Substitutions in a minibinder against a DUF4242 domain protein

The target is a DUF4242 domain-containing protein from Cyanobacteriota.

Target sequence: MALIVVETTYNPPIDQALWDELVERSAPCMTERNIVWKRTYLSRDRTRSICELEAADADTVRAAYQKGKVPYDQIWSANLIETLSAPINAL

Starting binder sequence: HLELDEAVIRKWLSSGKAGERVFTAADLMTKHGPNYGPYIMQWVSKNGSPEDAARIRAELLRAWEEEVRPKRRAYRALREAERAAAAQ

Predicted structure:
């Protein structure tokens, strides 16, 4: 399994109704392809999203988005680099 | 990353003989959200047969279309009607 990032731009800004529709379109496509949705960062003005997924590869995610007719700008595989949180008293 | 409830999934996969309450695919997806299906499939792929995996994937897809998606749509329609009434 690999970490896959999906970048999407929305014009006009995405409302809750369209968001729910995209989730519903994608759900069976993800079950079919073993794609796990981890989280989404949606910009406060609702014009951009960053989705984090686990899947076999970026092509698997692209196929799911194309089948579900879910919009995307870019889809790429990533390595996760995390910074350990320091205890507040250590600062 | 999602913490998987293996005990619940095992009971679901063994349904049909136990006298205990059994969670359905629809119950699991309602409780954990629409992205829970692939977590179940990861577990079944490691712990079950190919026949189990095919059966479970088919049931997840059926339950989504016939049970979970209609409930989500009805809930959204109710919430929209409540917001419209509150705005008057």
């Amino acid at each position: 399994m690999a970490l896959i990032v999906v970048e999407t731009t929305y014009n006009p800004p995405i409302d809750q109704a369209l968001w729910d529709e995209l989730v519903e379109r994608s759900a069976p496509c993800m079950t079919e392809r073993n794609i796990v949705w981890k989280r989404t960062y949606l910009s406060r003005d609702r014009t951009r999203s960053i989705c984090e997924l686990e899947a076999a590869d970026a092509d698997t995610v692209r196929a799911a988005y194309q089948k579900g007719k879910v919009p995307y700008d870019q889809i790429w595989s990533a390595n996760l680099i995390e910074t350990l949180s320091a205890p507040i008293n250590a600062l | 990353h999602l913490e998987l409830d293996e005990a619940v999934i095992r009971k679901w996969l063994s349904s049909g003989k136990a006298g205990e309450r059994v969670f359905t695919a629809a119950d699991l997806m309602t409780k954990h959200g629409p992205n829970y299906g692939p977590y179940i499939m990861q577990w079944v792929s490691k712990n079950g047969s190919p026949e189990d995996a095919a059966r479970i994937r088919a049931e997840l897809l059926r339950a989504w279309e016939e049970e979970v998606r209609p409930k989500r749509r009805a809930y959204r329609a109710l919430r929209e009607a409540e917001r419209a009434a509150a705005a008057q």

All structures and outcomes here come from computation, and none has been measured in an experiment.

The first trial makes Gly37Tyr in the template, meaning the best design so far, initially the starting binder. Gly37, in helix 3, only grazes target Thr31. Carrying Gly37Tyr, the binder is predicted to interact far more weakly than the template does. No reliable bound arrangement emerges, possibly because an aromatic ring cannot fit where glycine lets the two helices approach closely.

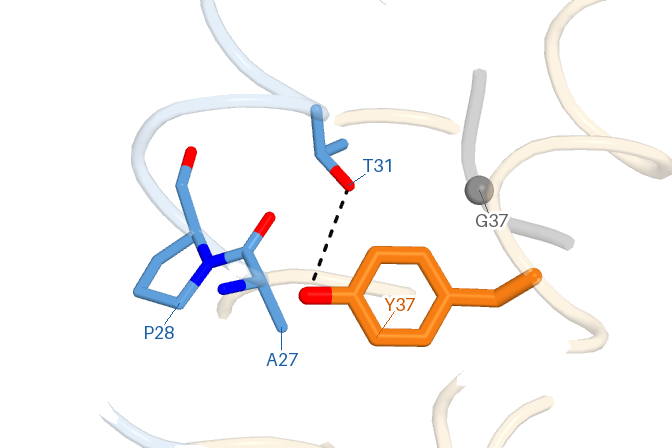
Gly37Tyr, with the old residue in gray, the new side chain in orange and target Ala27, Pro28 and Thr31 in blue. In every panel, a dashed line is a polar contact in that particular model; only those that persist from model to model count as bonds in the text.

The second trial combines Gly37Leu + Trp64Leu + Arg72Lys. Gly37 lies by target Thr31, while in helix 4 Trp64 covers target Glu24, Ala27 and Pro28, and Arg72 forms a salt bridge with that glutamate. With these substitutions, the modelled association seems to deteriorate sharply. The binder cannot be placed with confidence, and the loss cannot be assigned to any one change.

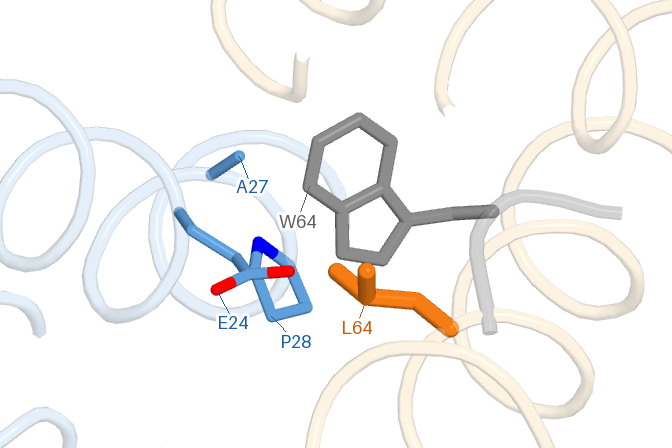
Trp64Leu beside target Glu24, Ala27 and Pro28.

The third trial, Arg57Thr, replaces a helix 4 residue that hydrogen bonds to target Asn34. Engineered into the template, it greatly loosens predicted binding. The complex is too uncertain to interpret, but threonine is probably too short to reach the target loop that arginine contacts.

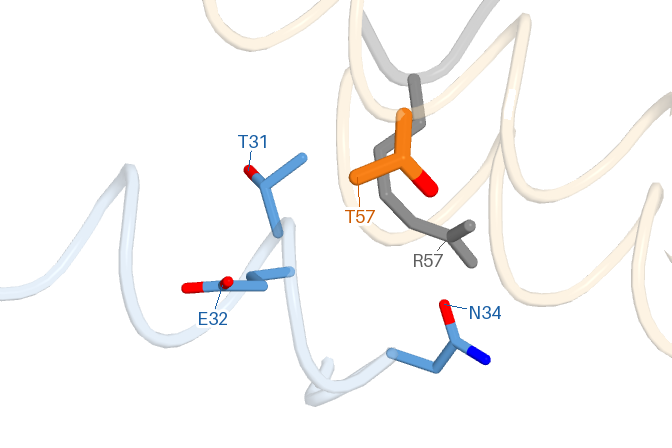
Arg57Thr with target Thr31, Glu32 and Asn34.

The fourth trial, Leu60Ala, trims a helix 4 side chain resting against target Thr31. Carrying it, the binder forms a far weaker predicted interaction than the template, with no dependable placement. Alanine suits a helix well, so the likely cause is the loss of leucine's nonpolar packing.

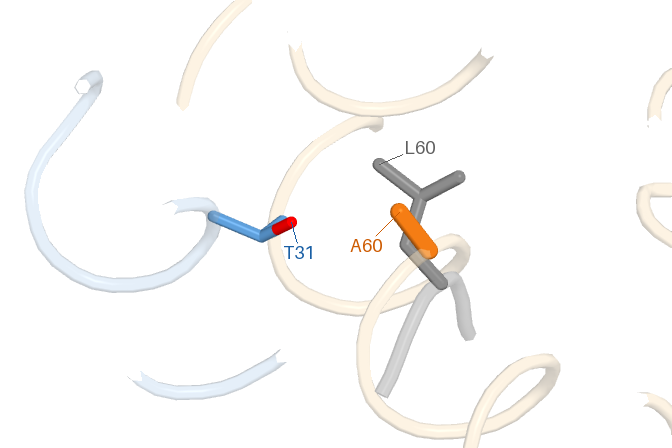
Leu60Ala next to target Thr31.

The fifth trial makes Met29Phe in helix 2, where methionine has no consistent contact with the target. With Met29Phe, the computed association seems to improve, and this variant becomes the template. Phenylalanine makes no lasting contact either, so direct contacts do not explain the gain. The ring may steady the binder's own fold.

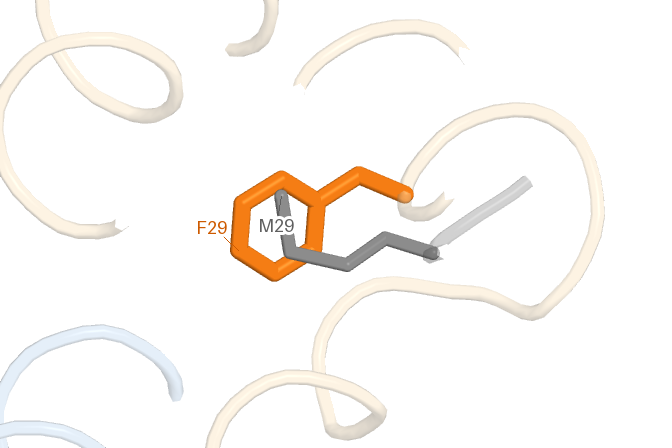
Met29Phe, with no target residue near enough to draw.

The sixth trial is Pro34Val + Leu60Ser + Leu61Lys. Pro34, in the loop before helix 3, touches target Val23; Leu60 meets target Thr31, and Leu61 lies against target Pro28 and Thr31. Engineered into the template, the set severely loosens predicted binding and leaves no credible complex. Polar residues may suit the leucine sites poorly, although this trial cannot separate that effect from the loop change.

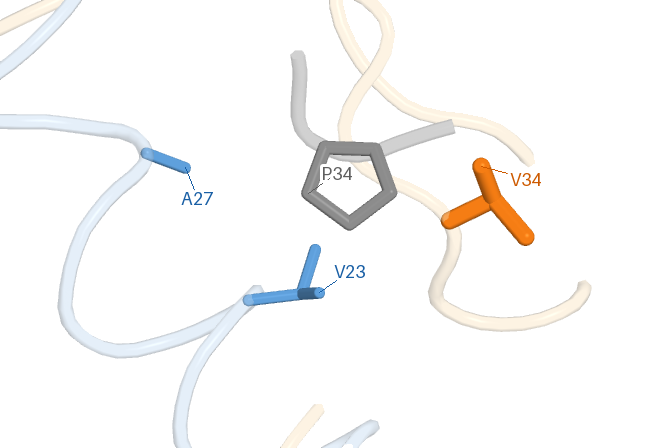
Pro34Val, overlaid on the earlier design's pose, with target Val23 and Ala27.

The seventh trial is Gly37Thr + Glu65Ile + Arg72Ala. Gly37 and Glu65 just brush target Thr31 and Pro28, respectively, while Arg72 packs and pairs its charge with target Glu24. Carrying these substitutions, the binder is expected to interact far more weakly than the template. Its position becomes uncertain. Crowding at binder position 37 would agree with the tyrosine result, but either other change could contribute.

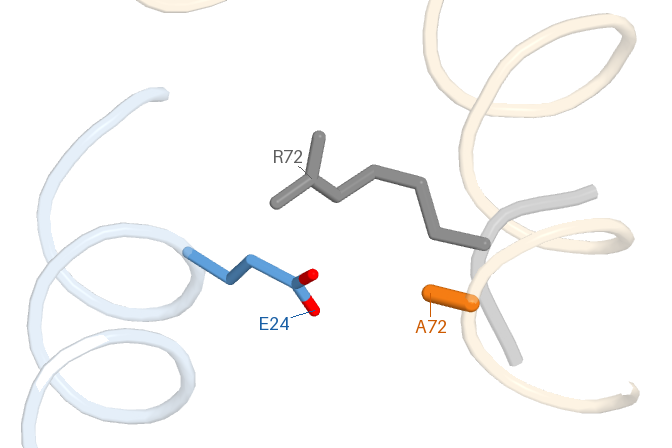
Arg72Ala, overlaid on the earlier design's pose, with target Glu24.

The eighth trial takes Pro34Val alone, changing the loop residue that touches target Val23. With Pro34Val, the modelled association seems to deteriorate steeply, and no trustworthy complex remains. This part of the sixth trial is therefore damaging by itself. Valine is also nonpolar, which suggests that proline matters for its ring shape or its restraint of the backbone.

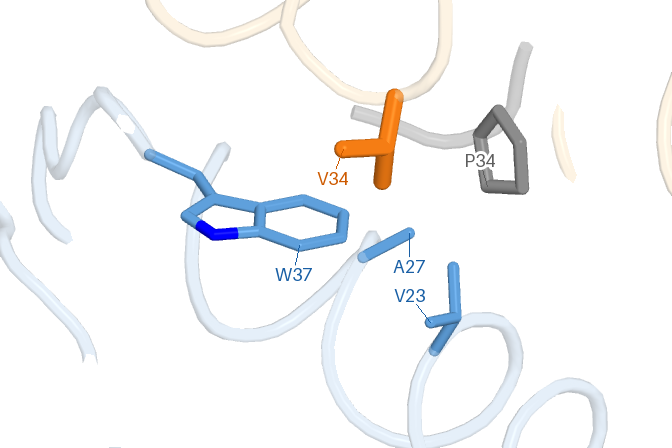
Pro34Val near target Val23, Ala27 and Trp37.

The ninth trial, Arg76Tyr, replaces a helix 4 residue that forms a salt bridge with target Glu24. Engineered into the template, it loosens predicted binding. Tyrosine lies against target Asp20, and the salt bridge is gone. A neutral ring apparently does not compensate for losing a positive charge beside this acidic surface.

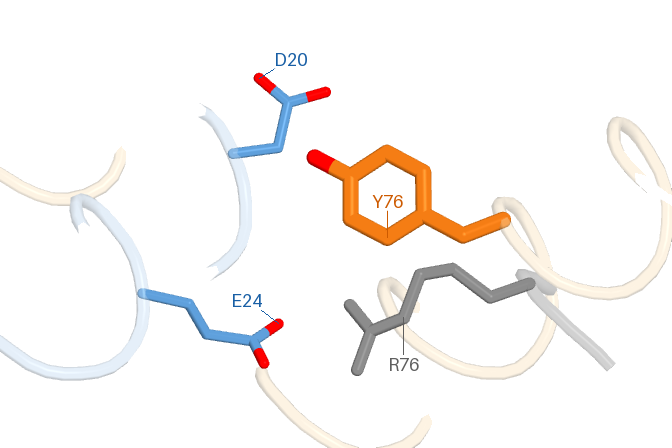
Arg76Tyr with target Asp20 and Glu24.

The tenth trial is Pro34Leu + Met41Thr + Trp64Asp. Pro34 touches target Val23, Met41 in helix 3 skims target Thr31 and Asn34, and Trp64 covers target Glu24, Ala27 and Pro28. Carrying the set, the binder forms a far weaker computed interaction than the template and has no clear placement. Aspartate would bring a negative charge near target Glu24 while removing a broad packing surface, though losing the proline might be enough.

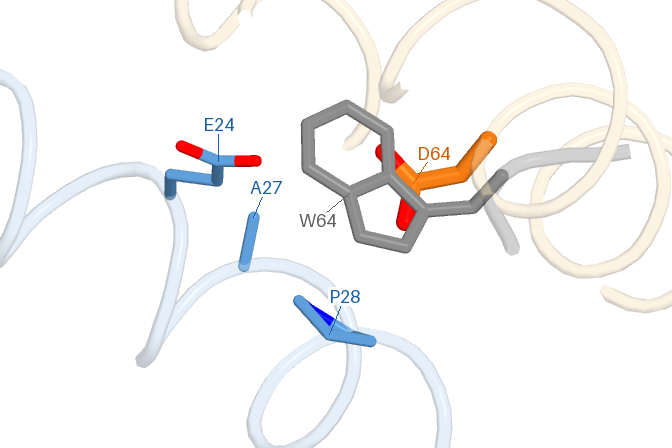
Trp64Asp beside target Glu24, Ala27 and Pro28.

The eleventh trial isolates Leu61Lys, at the leucine lying against target Pro28 and Thr31. With Leu61Lys, the predicted association seems to deteriorate greatly. No new contacts can be read reliably, but partly burying a charged amino group against proline and threonine is likely to be costly.

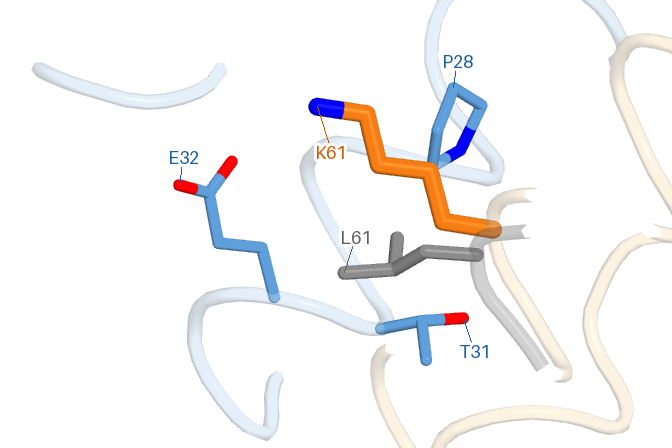
Leu61Lys with target Pro28, Thr31 and Glu32.

The twelfth trial is Pro38Ser + Ser45Glu + Arg72Trp. In helix 3, Pro38 nestles against target Met30, Thr31, Ile35 and Val36, while Ser45 has no regular target partner. Arg72 packs against target Glu24 and forms a salt bridge with it. Engineered into the template, the set tightens predicted binding, and all three substitutions are carried forward with Met29Phe.

Ser38 hydrogen bonds to the backbone of target Met30 and Ile35 and touches target Asn34, to which Glu45 also hydrogen bonds. Trp72 spreads over target Asp20, Val23 and Glu24 and hydrogen bonds to the aspartate's backbone. Elsewhere, binder Pro34 shifts from target Val23 to Trp37. Binder Asn35 gains contact with target Val36 and recovers a hydrogen bond to the backbone of target Trp37, as binder Tyr39 loses one. Both the polar bonds and the wider aromatic contact plausibly help, but no single substitution can be credited.

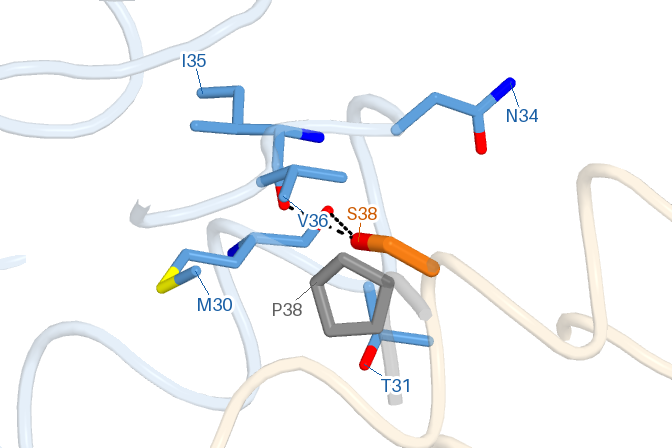
Pro38Ser among target Met30, Thr31, Asn34, Ile35 and Val36.

The thirteenth trial, Arg73Lys, changes a helix 4 residue that leans on target Glu24 and forms a salt bridge with it. Carrying Arg73Lys, the binder has a far weaker predicted interaction than the new template. Lysine keeps both the packing and the salt bridge, so the contacts do not explain the loss. The geometry of arginine's flat guanidinium group may matter as well as its charge.

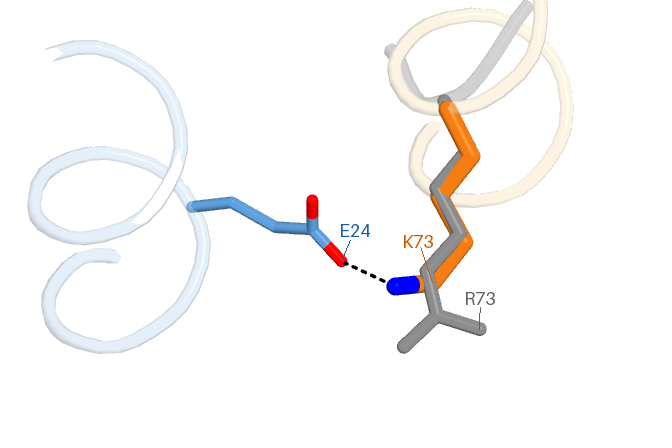
Arg73Lys next to target Glu24.

The fourteenth trial is Asn35Leu + Leu60His + Arg79Leu. Asn35 touches target Val36 and Trp37 and hydrogen bonds to the latter's backbone; Leu60 meets target Thr31, and Arg79 reaches target Gln16. With these substitutions, the modelled association seems to deteriorate drastically, leaving no convincing complex. A leucine side chain cannot hydrogen bond, and histidine may pack poorly at binder position 60, but the individual effects are unresolved.

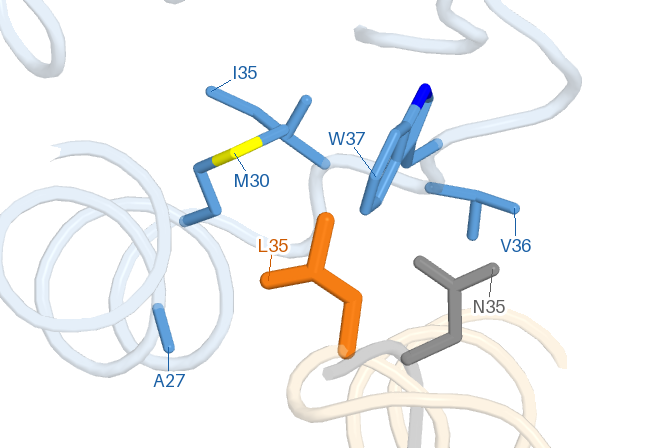
Asn35Leu with target Ala27, Met30, Ile35, Val36 and Trp37.

The fifteenth trial, Trp64Val, replaces the ring covering target Glu24, Ala27 and Pro28. Engineered into the template, it greatly loosens predicted binding, and the binder has no assured position. Valine probably cannot span the same stretch of target helix, a reading consistent with the combinations that placed leucine or aspartate here.

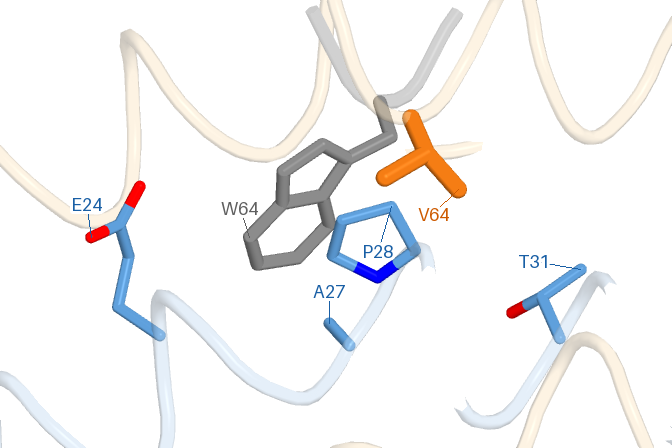
Trp64Val beside target Glu24, Ala27, Pro28 and Thr31.

The sixteenth trial makes Ala63Gln at a helix 4 position without persistent target contact. Carrying Ala63Gln, the binder forms a stronger predicted interaction than the template, and the substitution is kept. Glutamine likewise finds no steady partner on the target, so any explanation, such as an effect on the helix bearing Trp64, is conjecture.

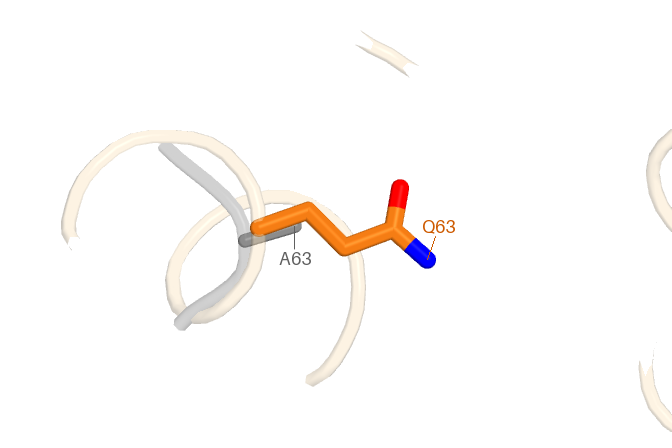
Ala63Gln, with no target residue close enough to show.

The seventeenth trial is Tyr39Met + Arg76Tyr + Arg83Leu. Tyr39 rests on target Val36, and Arg83 grazes target Gln16. Arg76 now packs against target Asp20 and Glu21 and forms salt bridges with target Glu21 and Glu24. With this set, the computed association seems to deteriorate sharply. Met39 and Leu83 hold no steady target contact, Tyr76 retains only target Asp20, and binder Pro34 regains target Val23. The lost salt bridges probably contribute, since Arg76Tyr alone weakens the prediction for an earlier template, and lost aromatic packing may add to the cost.

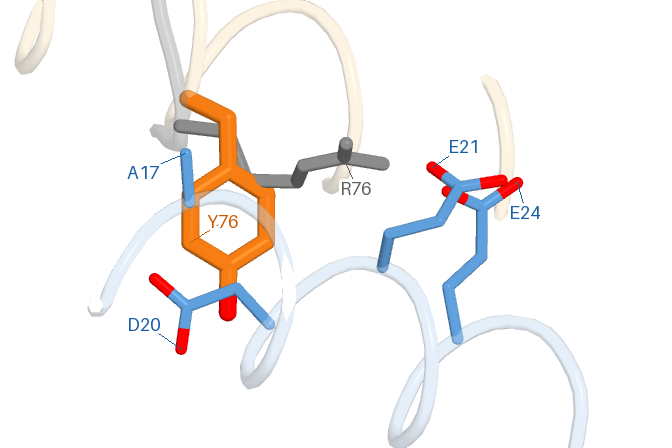
Arg76Tyr with target Ala17, Asp20, Glu21 and Glu24.

The best design overall carries Met29Phe + Pro38Ser + Ser45Glu + Ala63Gln + Arg72Trp. Its predicted binding is far better than that of the starting binder, and its interface is modelled with confidence.

Final binder sequence: HLELDEAVIRKWLSSGKAGERVFTAADLFTKHGPNYGSYIMQWVEKNGSPEDAARIRAELLRQWEEEVRPKWRAYRALREAERAAAAQ

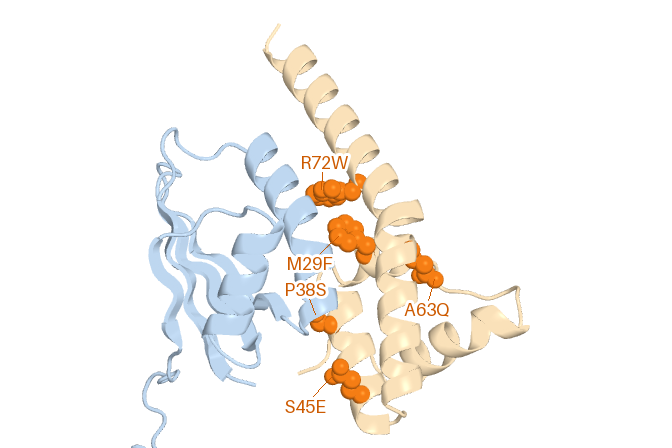
The final complex, with the target in pale blue, the binder in pale orange and the side chains that differ from the start as orange spheres.

For this target, the predictions favor a binder that covers the helix from Asp20 to Thr31 and reaches the adjoining loop and strand. Over target Ala27, Pro28 and Thr31, they favor large nonpolar side chains, supplied by binder Leu60, Leu61 and Trp64, with glycine at binder position 37. Beside the acidic target residues Asp20, Glu21 and Glu24, they favor arginine at binder positions 73 and 76. Binder Arg69 and Arg79 also form salt bridges there, though neither is tested alone.

Toward target Asn34 through Trp37, the favored binder keeps Pro34 and Tyr39 for packing and Asn35 and Arg57 for hydrogen bonds. Binder Ser38 and Glu45 add hydrogen bonds here and are supported as a set with Trp72, while Phe29 and Gln63 help without steady target contact. The predictions argue against bulk at binder position 37, replacing Pro34, shortening residues 57, 60 or 64, placing lysine at 61, and exchanging Arg76 for tyrosine or Arg73 even for lysine.